Substitutions in a minibinder against a Helicobacter tRNA methyltransferase

The binder covers a surface of the putative tRNA (cytidine(34)-2'-O)-methyltransferase from Helicobacter formed by two helices and their neighbouring loops, where hydrophobic side chains lie among charged ones. The 74-residue binder meets it with two helices and an N-terminal loop. None of these binders has been made or assayed; all structures and outcomes are computed.

Target sequence: MDTFHIVLVEPQIPQNTGNIGRLCVATDSILHLIHPLGFSVEQKELKRAGLDYWQNLQVYEWQNLKAFWEKHPINERHFFFSTKAKKLYYQADFSQGGFLYFGREDKGLDSSLAESARAYRLPMVKGIRSVNLATSVGAALYEGLRQLGSYKQWG

Starting binder sequence: SDEEDAGLSKGQIDDRLAEALAAAQQLFAPSKTADDYKDLYEVAMKSYKRFKKYFPNSQDLKKLLALVKKIKAQ

Predicted complex (target, then binder):
């Protein structure tokens, strides 16, 4: 695997998904949306969230994580992001690409994933409980791209 | 937990059980170290206790318990 898959589990806010979609186009990453969503996936609603790149986005929708895992079985290239994790995002081995999972804005990932040994977090100063979803994806993805070496090939 | 489940329909909580089982099954296969199995056991047992409250007779719950026992035996 030579690229990143961004897996948004039940995203609730279309603007975050729109910004992440634009990021995926810019980085040649693939976007996966795990239902139920907090918004309609009709292109015009995502266009209203400012997605001028949507036509070029590789995006897939899945009814639930079980359906997703039937096609993409969990392995060592699957990384779950949660503020509950003990390991920091840069300690993950992204050097072969993989799947980066992020939960819904209000609840995060379910504890069955968020507390797993494959869970990672962004470091935050004391008193801060979370970072915006799109910002978190950007930080994790670019560390992944740094490890993969993708920057060296770009203009 | 009760807060994690707040606002979810019973059907959504059932989906969470199916997903927790699927994740545990797929994380079991690549596990290799005692620490891997310890971590997986703790998460799977917590999931079992959580979902037993809603679906004590579910086939998915029975499979999850069987998996918890298999993990413990490692």
């Amino acid at each position: 695997m030579d690229t990143f898959h961004i897996v948004l589990v039940e995203p609730q806010i279309p603007q975050n998904t729109g910004n992440i979609g634009r990021l995926c186009v810019a980085t040649d990453s693939i976007l996966h949306l795990i239902h139920p969503l907090g918004f309609s996936v009709e292109q015009k609603e995502l266009k209203r969230a400012g997605l001028d790149y949507w036509q070029n986005l590789q995006v897939y929708e899945w009814q639930n994580l079980k359906a997703f895992w039937e096609k993409h079985p969990i392995n060592e290239r699957h990384f779950f992001f949660s503020t509950k994790a003990k390991k920091l995002y840069y300690q993950a081995d992204f050097s072969q690409g993989g799947f980066l999972y992020f939960g819904r804005e209000d609840k995060g990932l379910d504890s069955s994933l968020a507390e797993s040994a494959r869970a990672y977090r962004l470091p935050m100063v004391k008193g801060i409980r979370s970072v915006n979803l799109a910002t978190s994806v950007g930080a994790a993805l670019y560390e992944g791209l740094r490890q993969l070496g993708s920057y060296k090939q770009w203009g | 937990s009760d807060e994690e489940d707040a606002g979810l329909s019973k059907g959504q909580i059932d989906d969470r059980l199916a997903e927790a089982l699927a994740a545990a099954q797929q994380l079991f296969a690549p596990s290799k170290t005692a620490d891997d199995y310890k971590d997986l056991y703790e998460v799977a047992m917590k999931s079992y206790k959580r979902f037993k409250k809603y679906f004590p007779n579910s086939q998915d719950l029975k499979k999850l318990l069987a998996l918890v026992k298999k993990i413990k035996a490692q």

Each design derives from, and is compared with, the working design, meaning the best so far and initially the starting binder. All substitutions are in the binder.

(1) Following substitution of glutamine 12 to methionine, alanine 20 to aspartate and alanine 22 to glutamine, the binder is predicted to bind far less tightly. In helix 1, Ala22 rests against target Trp69, while Gln12 and Ala20 graze target Pro36 and Ser112, respectively. The variant cannot be placed reliably on the target. Added polarity near Trp69 or charge near Ser112 may be unfavourable, but the effects are not separable.

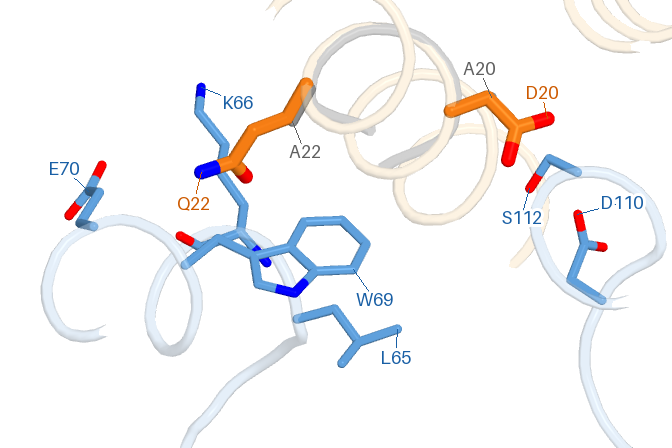
Alanine 22 to glutamine and alanine 20 to aspartate, overlaid on the earlier pose near target Trp69 and Ser112, with old side chains gray, new ones orange and target residues blue. In every panel, a dashed line is a polar contact in that particular model; the text follows the consensus of the predictions, so the two can differ.

(2) The binder with glutamate 19 to tyrosine, alanine 20 to glutamine and valine 43 to serine is expected to bind far less avidly than the working design. Glu19 in helix 1 hydrogen-bonds to the backbone of target Leu65, and Val43 in helix 2 lies against target Ser112 and Glu115. No dependable model of the new complex emerges, so disruption of these contacts is only a possible cause.

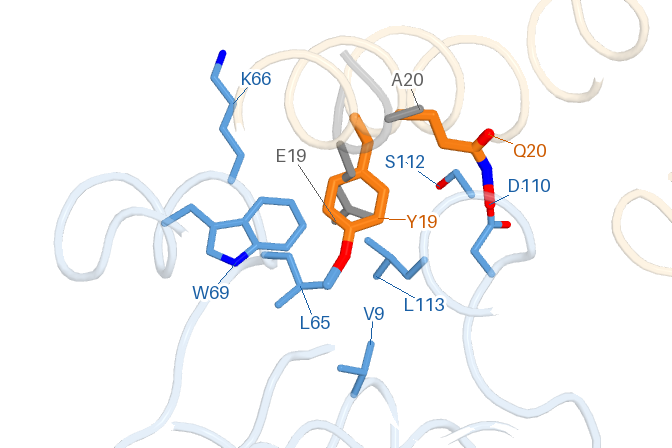
Glutamate 19 to tyrosine and alanine 20 to glutamine, with target Leu65, Trp69 and Ser112.

(3) Glutamate 19 to threonine, alanine 20 to threonine and lysine 46 to asparagine: predicted binding holds about steady. Thr19 gives up the backbone hydrogen bond but touches target Leu65 and Trp69, and Thr20 hydrogen-bonds to target Ser112. In helix 2, Asn46 loses the salt bridge to target Glu115. Gains and losses may cancel, and the working design is unchanged.

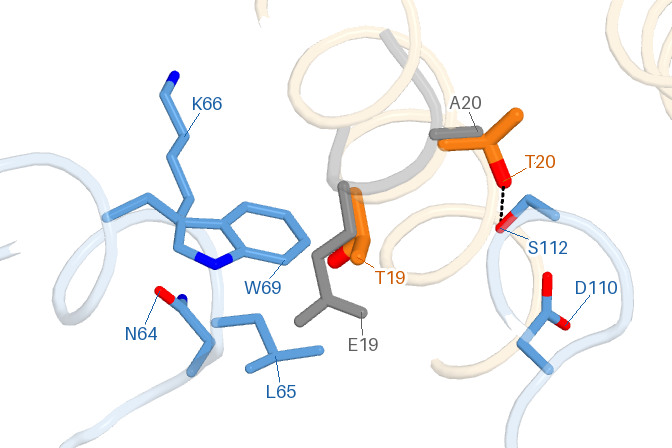
Glutamate 19 and alanine 20 to threonine, with target Leu65, Trp69 and Ser112.

(4) Following arginine 16 to tyrosine and arginine 50 to lysine, the binder is predicted to bind much less tightly. Arg16 in helix 1 forms salt bridges with target Glu10 and Asp110, and Arg50 in helix 2 also pairs with Asp110. The variant has no well-defined binding mode. Tyrosine removes a charge and lysine shortens the reach of another, which may weaken pairing with this acidic patch.

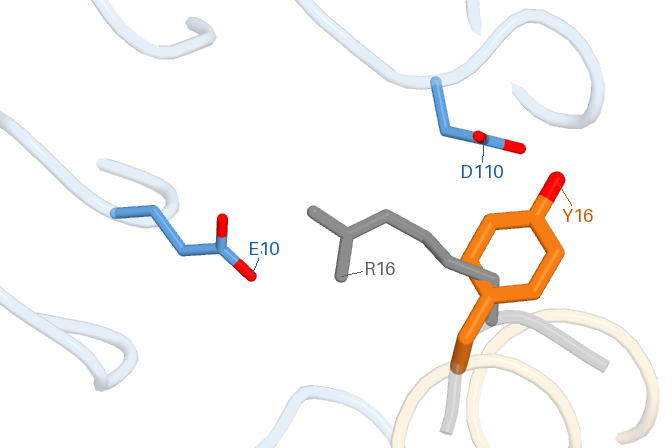
Arginine 16 to tyrosine, overlaid on the earlier pose beside target Glu10 and Asp110.

(5) The binder with alanine 23 to leucine is expected to bind more avidly. Ala23 in helix 1 contacts only target Trp69, whereas leucine reaches target Ile74, Phe80 and Leu113. Filling this hydrophobic recess plausibly outweighs losses elsewhere, including the contact between binder Leu27 and target Ile74. Leu23 enters the working design.

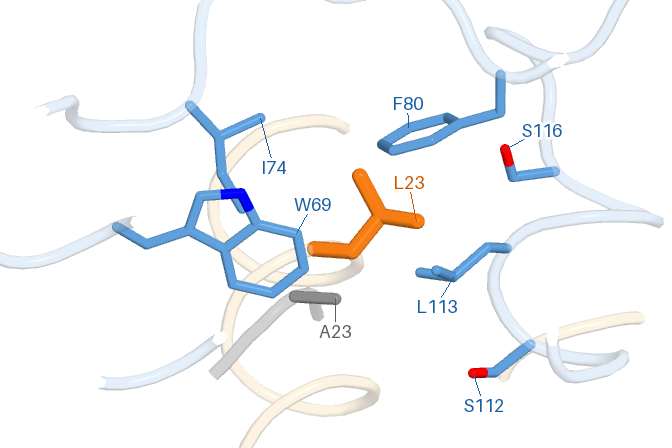
Alanine 23 to leucine, with target Trp69, Ile74, Phe80 and Leu113.

(6) Leucine 23 to arginine and glutamine 26 to methionine: predicted binding deteriorates. Arg23 lies along target Trp69 and Ile74 without reaching Phe80 or Leu113. One turn along helix 1, Met26 touches target Trp69 and Pro73 but lacks glutamine's hydrogen bond to the Ile74 backbone. Either the charge in a hydrophobic setting or the missing bond could be responsible.

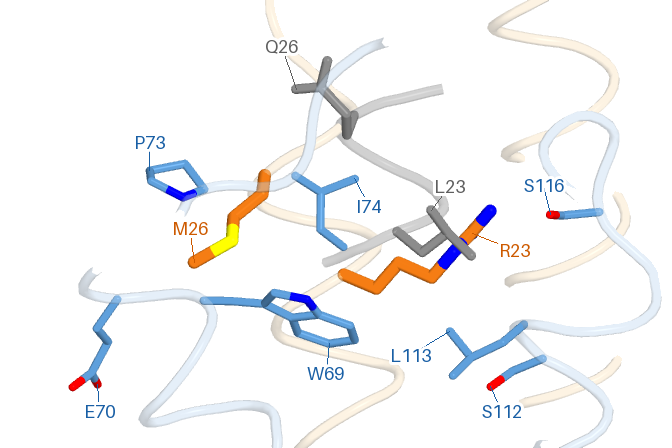
Leucine 23 to arginine and glutamine 26 to methionine, with target Trp69, Pro73 and Ile74.

(7) Following glutamate 4 to isoleucine, the binder is predicted to bind far less tightly. Glu4, in the N-terminal loop, hydrogen-bonds to the side chain and backbone of target Ser111, despite lying near the like-charged target Asp110. With isoleucine, the binder's placement becomes uncertain. Because this substitution stands alone, it suggests that the site needs a side chain able to accept hydrogen bonds.

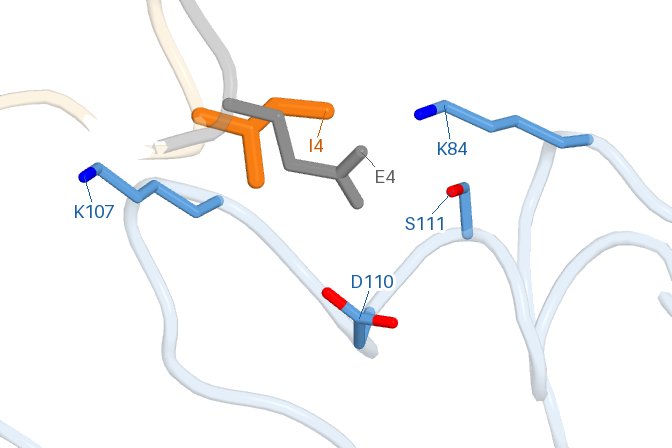
Glutamate 4 to isoleucine, overlaid on the earlier pose near target Lys107, Asp110 and Ser111.

(8) The binder with alanine 22 to methionine and proline 30 to isoleucine is expected to bind more avidly. Met22 extends the contact with target Trp69 to Lys66 and Glu70. Late in helix 1, Ile30 settles against target Asn75, whereas proline only brushes target Arg118. Both larger nonpolar side chains probably bury more surface, though their shares are unknown. Both are carried forward.

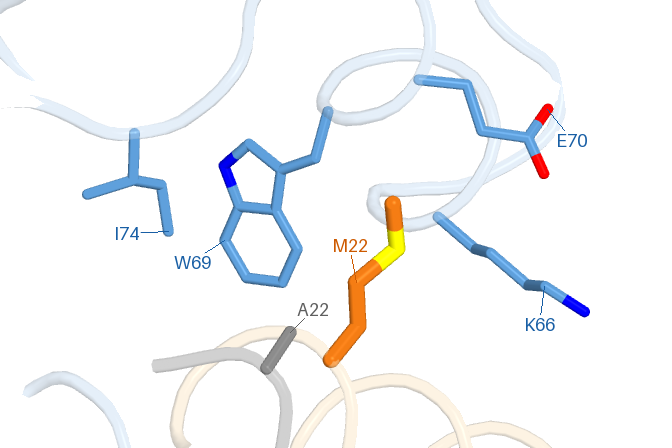
Alanine 22 to methionine, with target Lys66, Trp69 and Glu70.

(9) Glutamate 19 to tyrosine and valine 43 to tyrosine: predicted binding deteriorates sharply. Tyr19 touches target Leu65 and Trp69 but loses the backbone hydrogen bond, while Tyr43 adds a bond to the backbone of target Ser112 and a contact with Ser116. Binder Met22, Leu23 and Gln26 lose contact with target Glu70, Ser112 and Pro73, respectively, suggesting that the rings disturb the seating of helix 1.

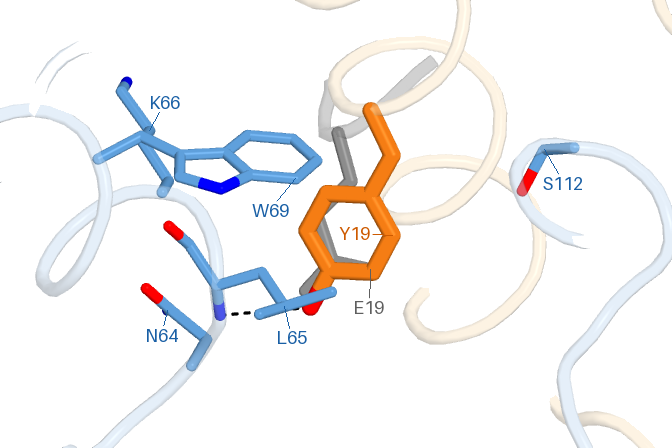
Glutamate 19 to tyrosine, with target Leu65 and Trp69.

(10) Following glutamate 19 to histidine, serine 47 to glutamate and arginine 50 to leucine, the binder is predicted to bind much less tightly. No reliable arrangement of the complex is found. Leucine cannot preserve the salt bridge to target Asp110, and Glu47 adds negative charge where serine, in helix 2, skims target Ser112. Histidine may also forfeit the bond to target Leu65.

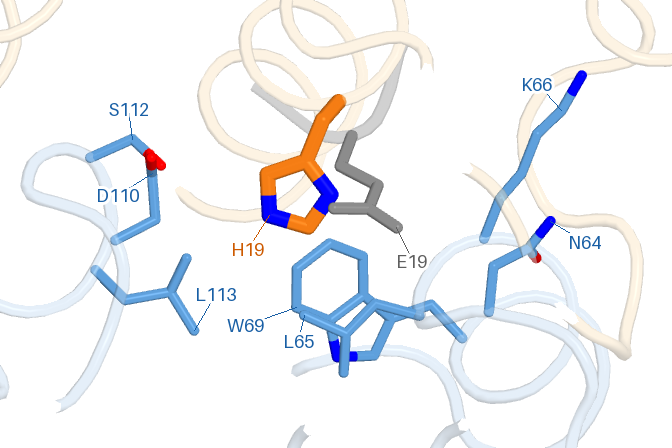
Glutamate 19 to histidine, overlaid on the earlier pose near target Leu65 and Trp69.

(11) The binder with arginine 16 to glutamine, methionine 22 to leucine and lysine 46 to threonine is expected to bind far less avidly. Gln16 loses the salt bridges to target Glu10 and Asp110, and Thr46 loses the one to target Glu115. Leu22 retains target Lys66 and Trp69 but not Glu70. The penalty may be cumulative, since design 3 tolerates the loss of Lys46.

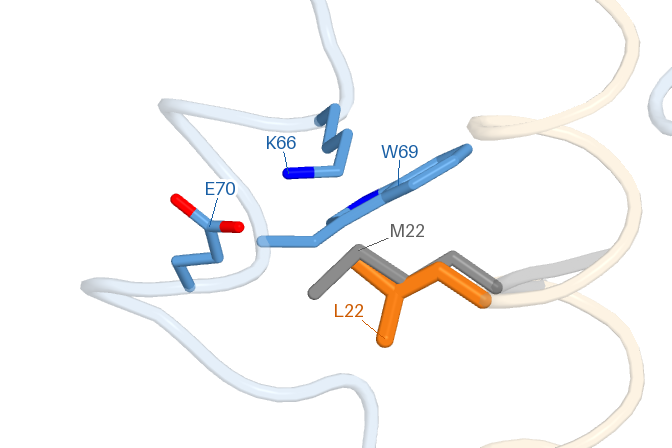
Methionine 22 to leucine, with target Lys66, Trp69 and Glu70.

(12) Glutamate 19 to aspartate, glutamine 26 to arginine and lysine 32 to phenylalanine: predicted binding deteriorates. Asp19 and Arg26 still touch target Leu65 and Ile74, respectively, but no longer hydrogen-bond to their backbones, which may contribute to the decline. In the binder's connecting loop, Lys32 has marginal contact with target Glu76, and phenylalanine finds no lasting partner.

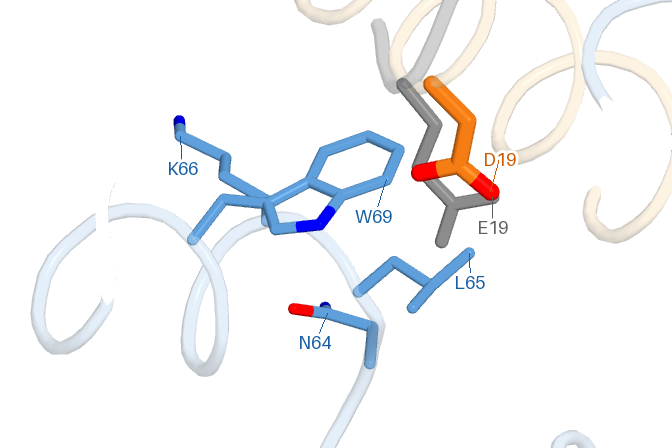
Glutamate 19 to aspartate, with target Leu65 and Trp69.

(13) Following aspartate 15 to threonine, leucine 23 to alanine and glutamate 42 to arginine, the binder is predicted to bind more tightly. Neither acidic residue engages the target steadily, whereas Thr15 in helix 1 grazes target Asn64 and Arg42 in helix 2 hydrogen-bonds to the backbone of target Glu115. Ala23 keeps target Trp69 but relinquishes Phe80, Ser112 and Leu113, while binder Glu4 and Ala6 regain backbone bonds to target Lys107. The added bonds and more positive charge may outweigh the lost packing. All three substitutions are carried forward.

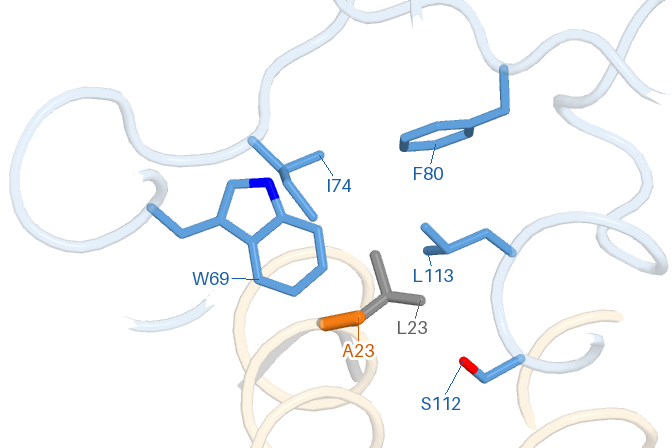
Leucine 23 to alanine, with target Trp69, Phe80, Ser112 and Leu113.

(14) The binder with arginine 16 to lysine and glutamine 26 to asparagine is expected to bind about as avidly as the working design. Lys16 pairs with target Glu10 but not Asp110. Asn26 stays against target Ile74 but loses the backbone bond and the contact with target Pro73. That bond therefore seems dispensable here and is unlikely to explain designs 6 and 12 alone. Neither substitution is retained.

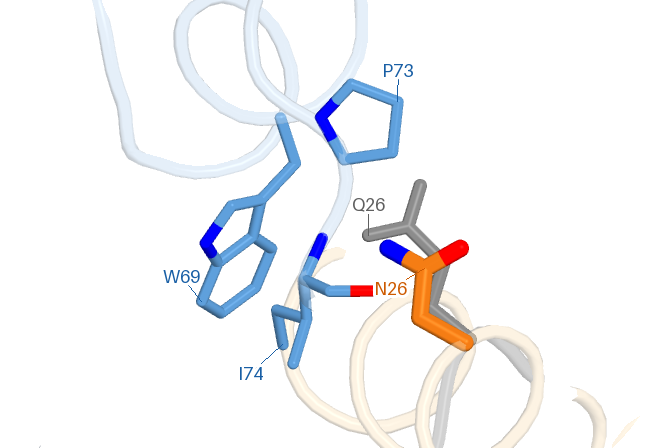
Glutamine 26 to asparagine, with target Pro73 and Ile74.

(15) Threonine 15 to isoleucine and alanine 20 to serine: predicted binding is essentially unchanged. Ile15, like threonine, only skims target Asn64. Ser20 gains a hydrogen bond to target Ser112, perhaps merely replacing bonds to water. The working design stands.

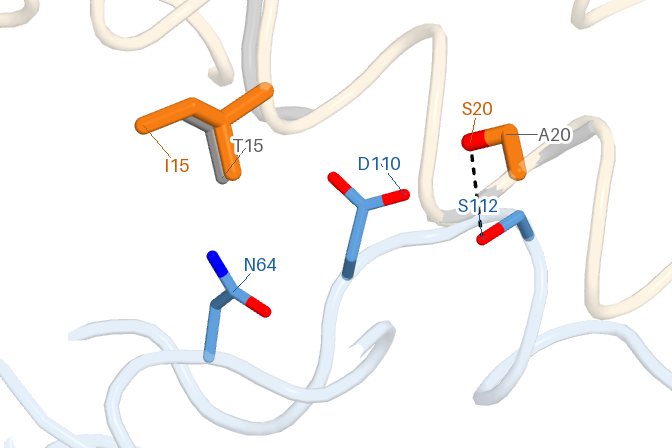
Alanine 20 to serine and threonine 15 to isoleucine, with target Asn64 and Ser112.

(16) Following arginine 16 to asparagine, the binder is predicted to bind about as tightly as the working design. The salt bridges to target Glu10 and Asp110 disappear, leaving a glancing contact with Asp110. Arg16 thus appears to contribute little in this background, which casts suspicion on the accompanying substitutions in designs 4 and 11. Asn16 is not retained.

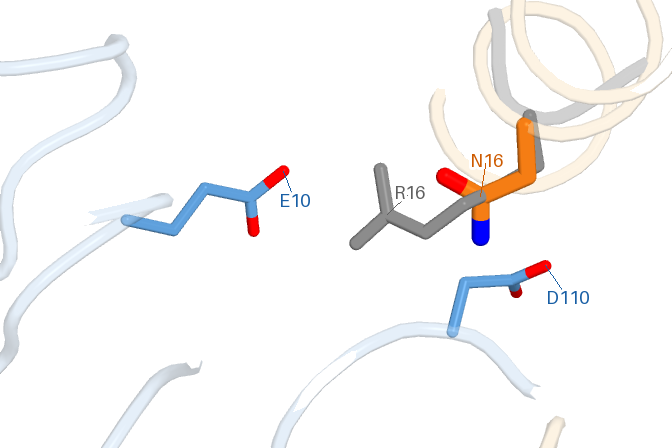
Arginine 16 to asparagine, with target Glu10 and Asp110.

(17) The binder with glutamate 4 to aspartate, alanine 6 to glutamate and arginine 16 to lysine is expected to bind about as avidly as the working design, which it does not replace. Asp4 preserves the hydrogen bonds to target Ser111, both loop positions keep their backbone bonds to target Lys107, and Lys16 again pairs only with target Glu10. A shorter carboxylate apparently suffices at position 4.

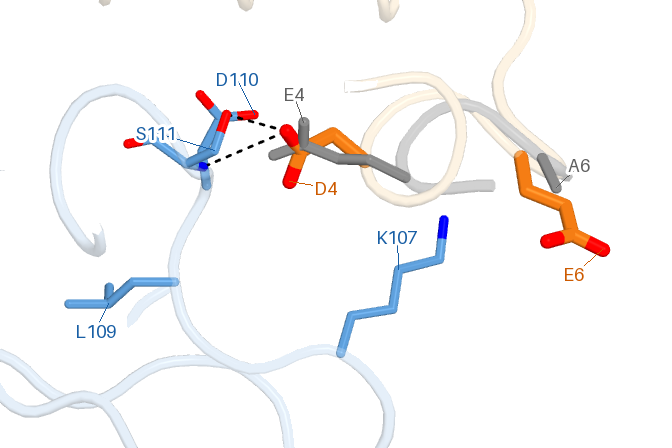
Glutamate 4 to aspartate and alanine 6 to glutamate, with target Lys107, Asp110 and Ser111.

Design 13 is the best overall, with a confidently modelled interface and predicted binding far better than that of the starting binder. It carries aspartate 15 to threonine, alanine 22 to methionine, proline 30 to isoleucine and glutamate 42 to arginine.

Final binder sequence: SDEEDAGLSKGQIDTRLAEALMAAQQLFAISKTADDYKDLYRVAMKSYKRFKKYFPNSQDLKKLLALVKKIKAQ

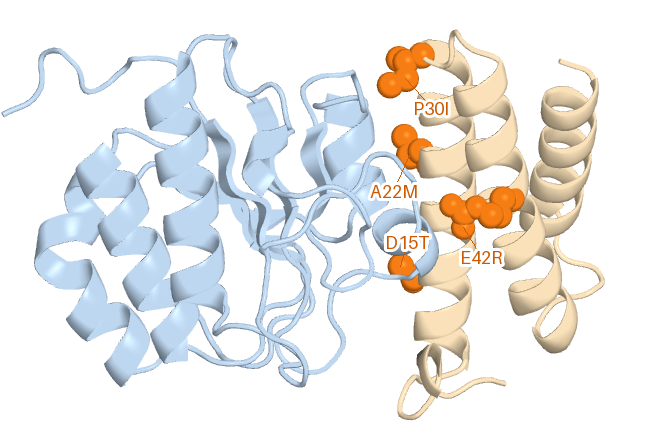
The final complex, with the target pale blue, the binder pale orange and side chains that differ from the start as orange spheres.

Against this target, the predictions favour a carboxylate at binder position 4 to bond with target Ser111, and nonpolar side chains along helix 1, with Met22 over target Trp69 and Ile30 beside target Asn75 supported as a pair. At position 23, leucine helps in isolation, although the best design has alanine. On helix 2 they favour a compact Val43 and basic residues, with Arg42 and Lys46 near target Glu115 and Arg50 at target Asp110, though none is varied alone. Glutamate suits position 19, with threonine tolerated in one combination. Positions 15 and 16 allow some variety, position 20 accepts small side chains, and position 26 accepts either amide.

The clearest substitution to avoid is a hydrophobic one such as isoleucine at position 4. On evidence from combined substitutions only, the predictions also disfavour replacing Arg50 or introducing aromatic rings at 19 or 43, aspartate or glutamine at 20, or arginine at 23 or 26.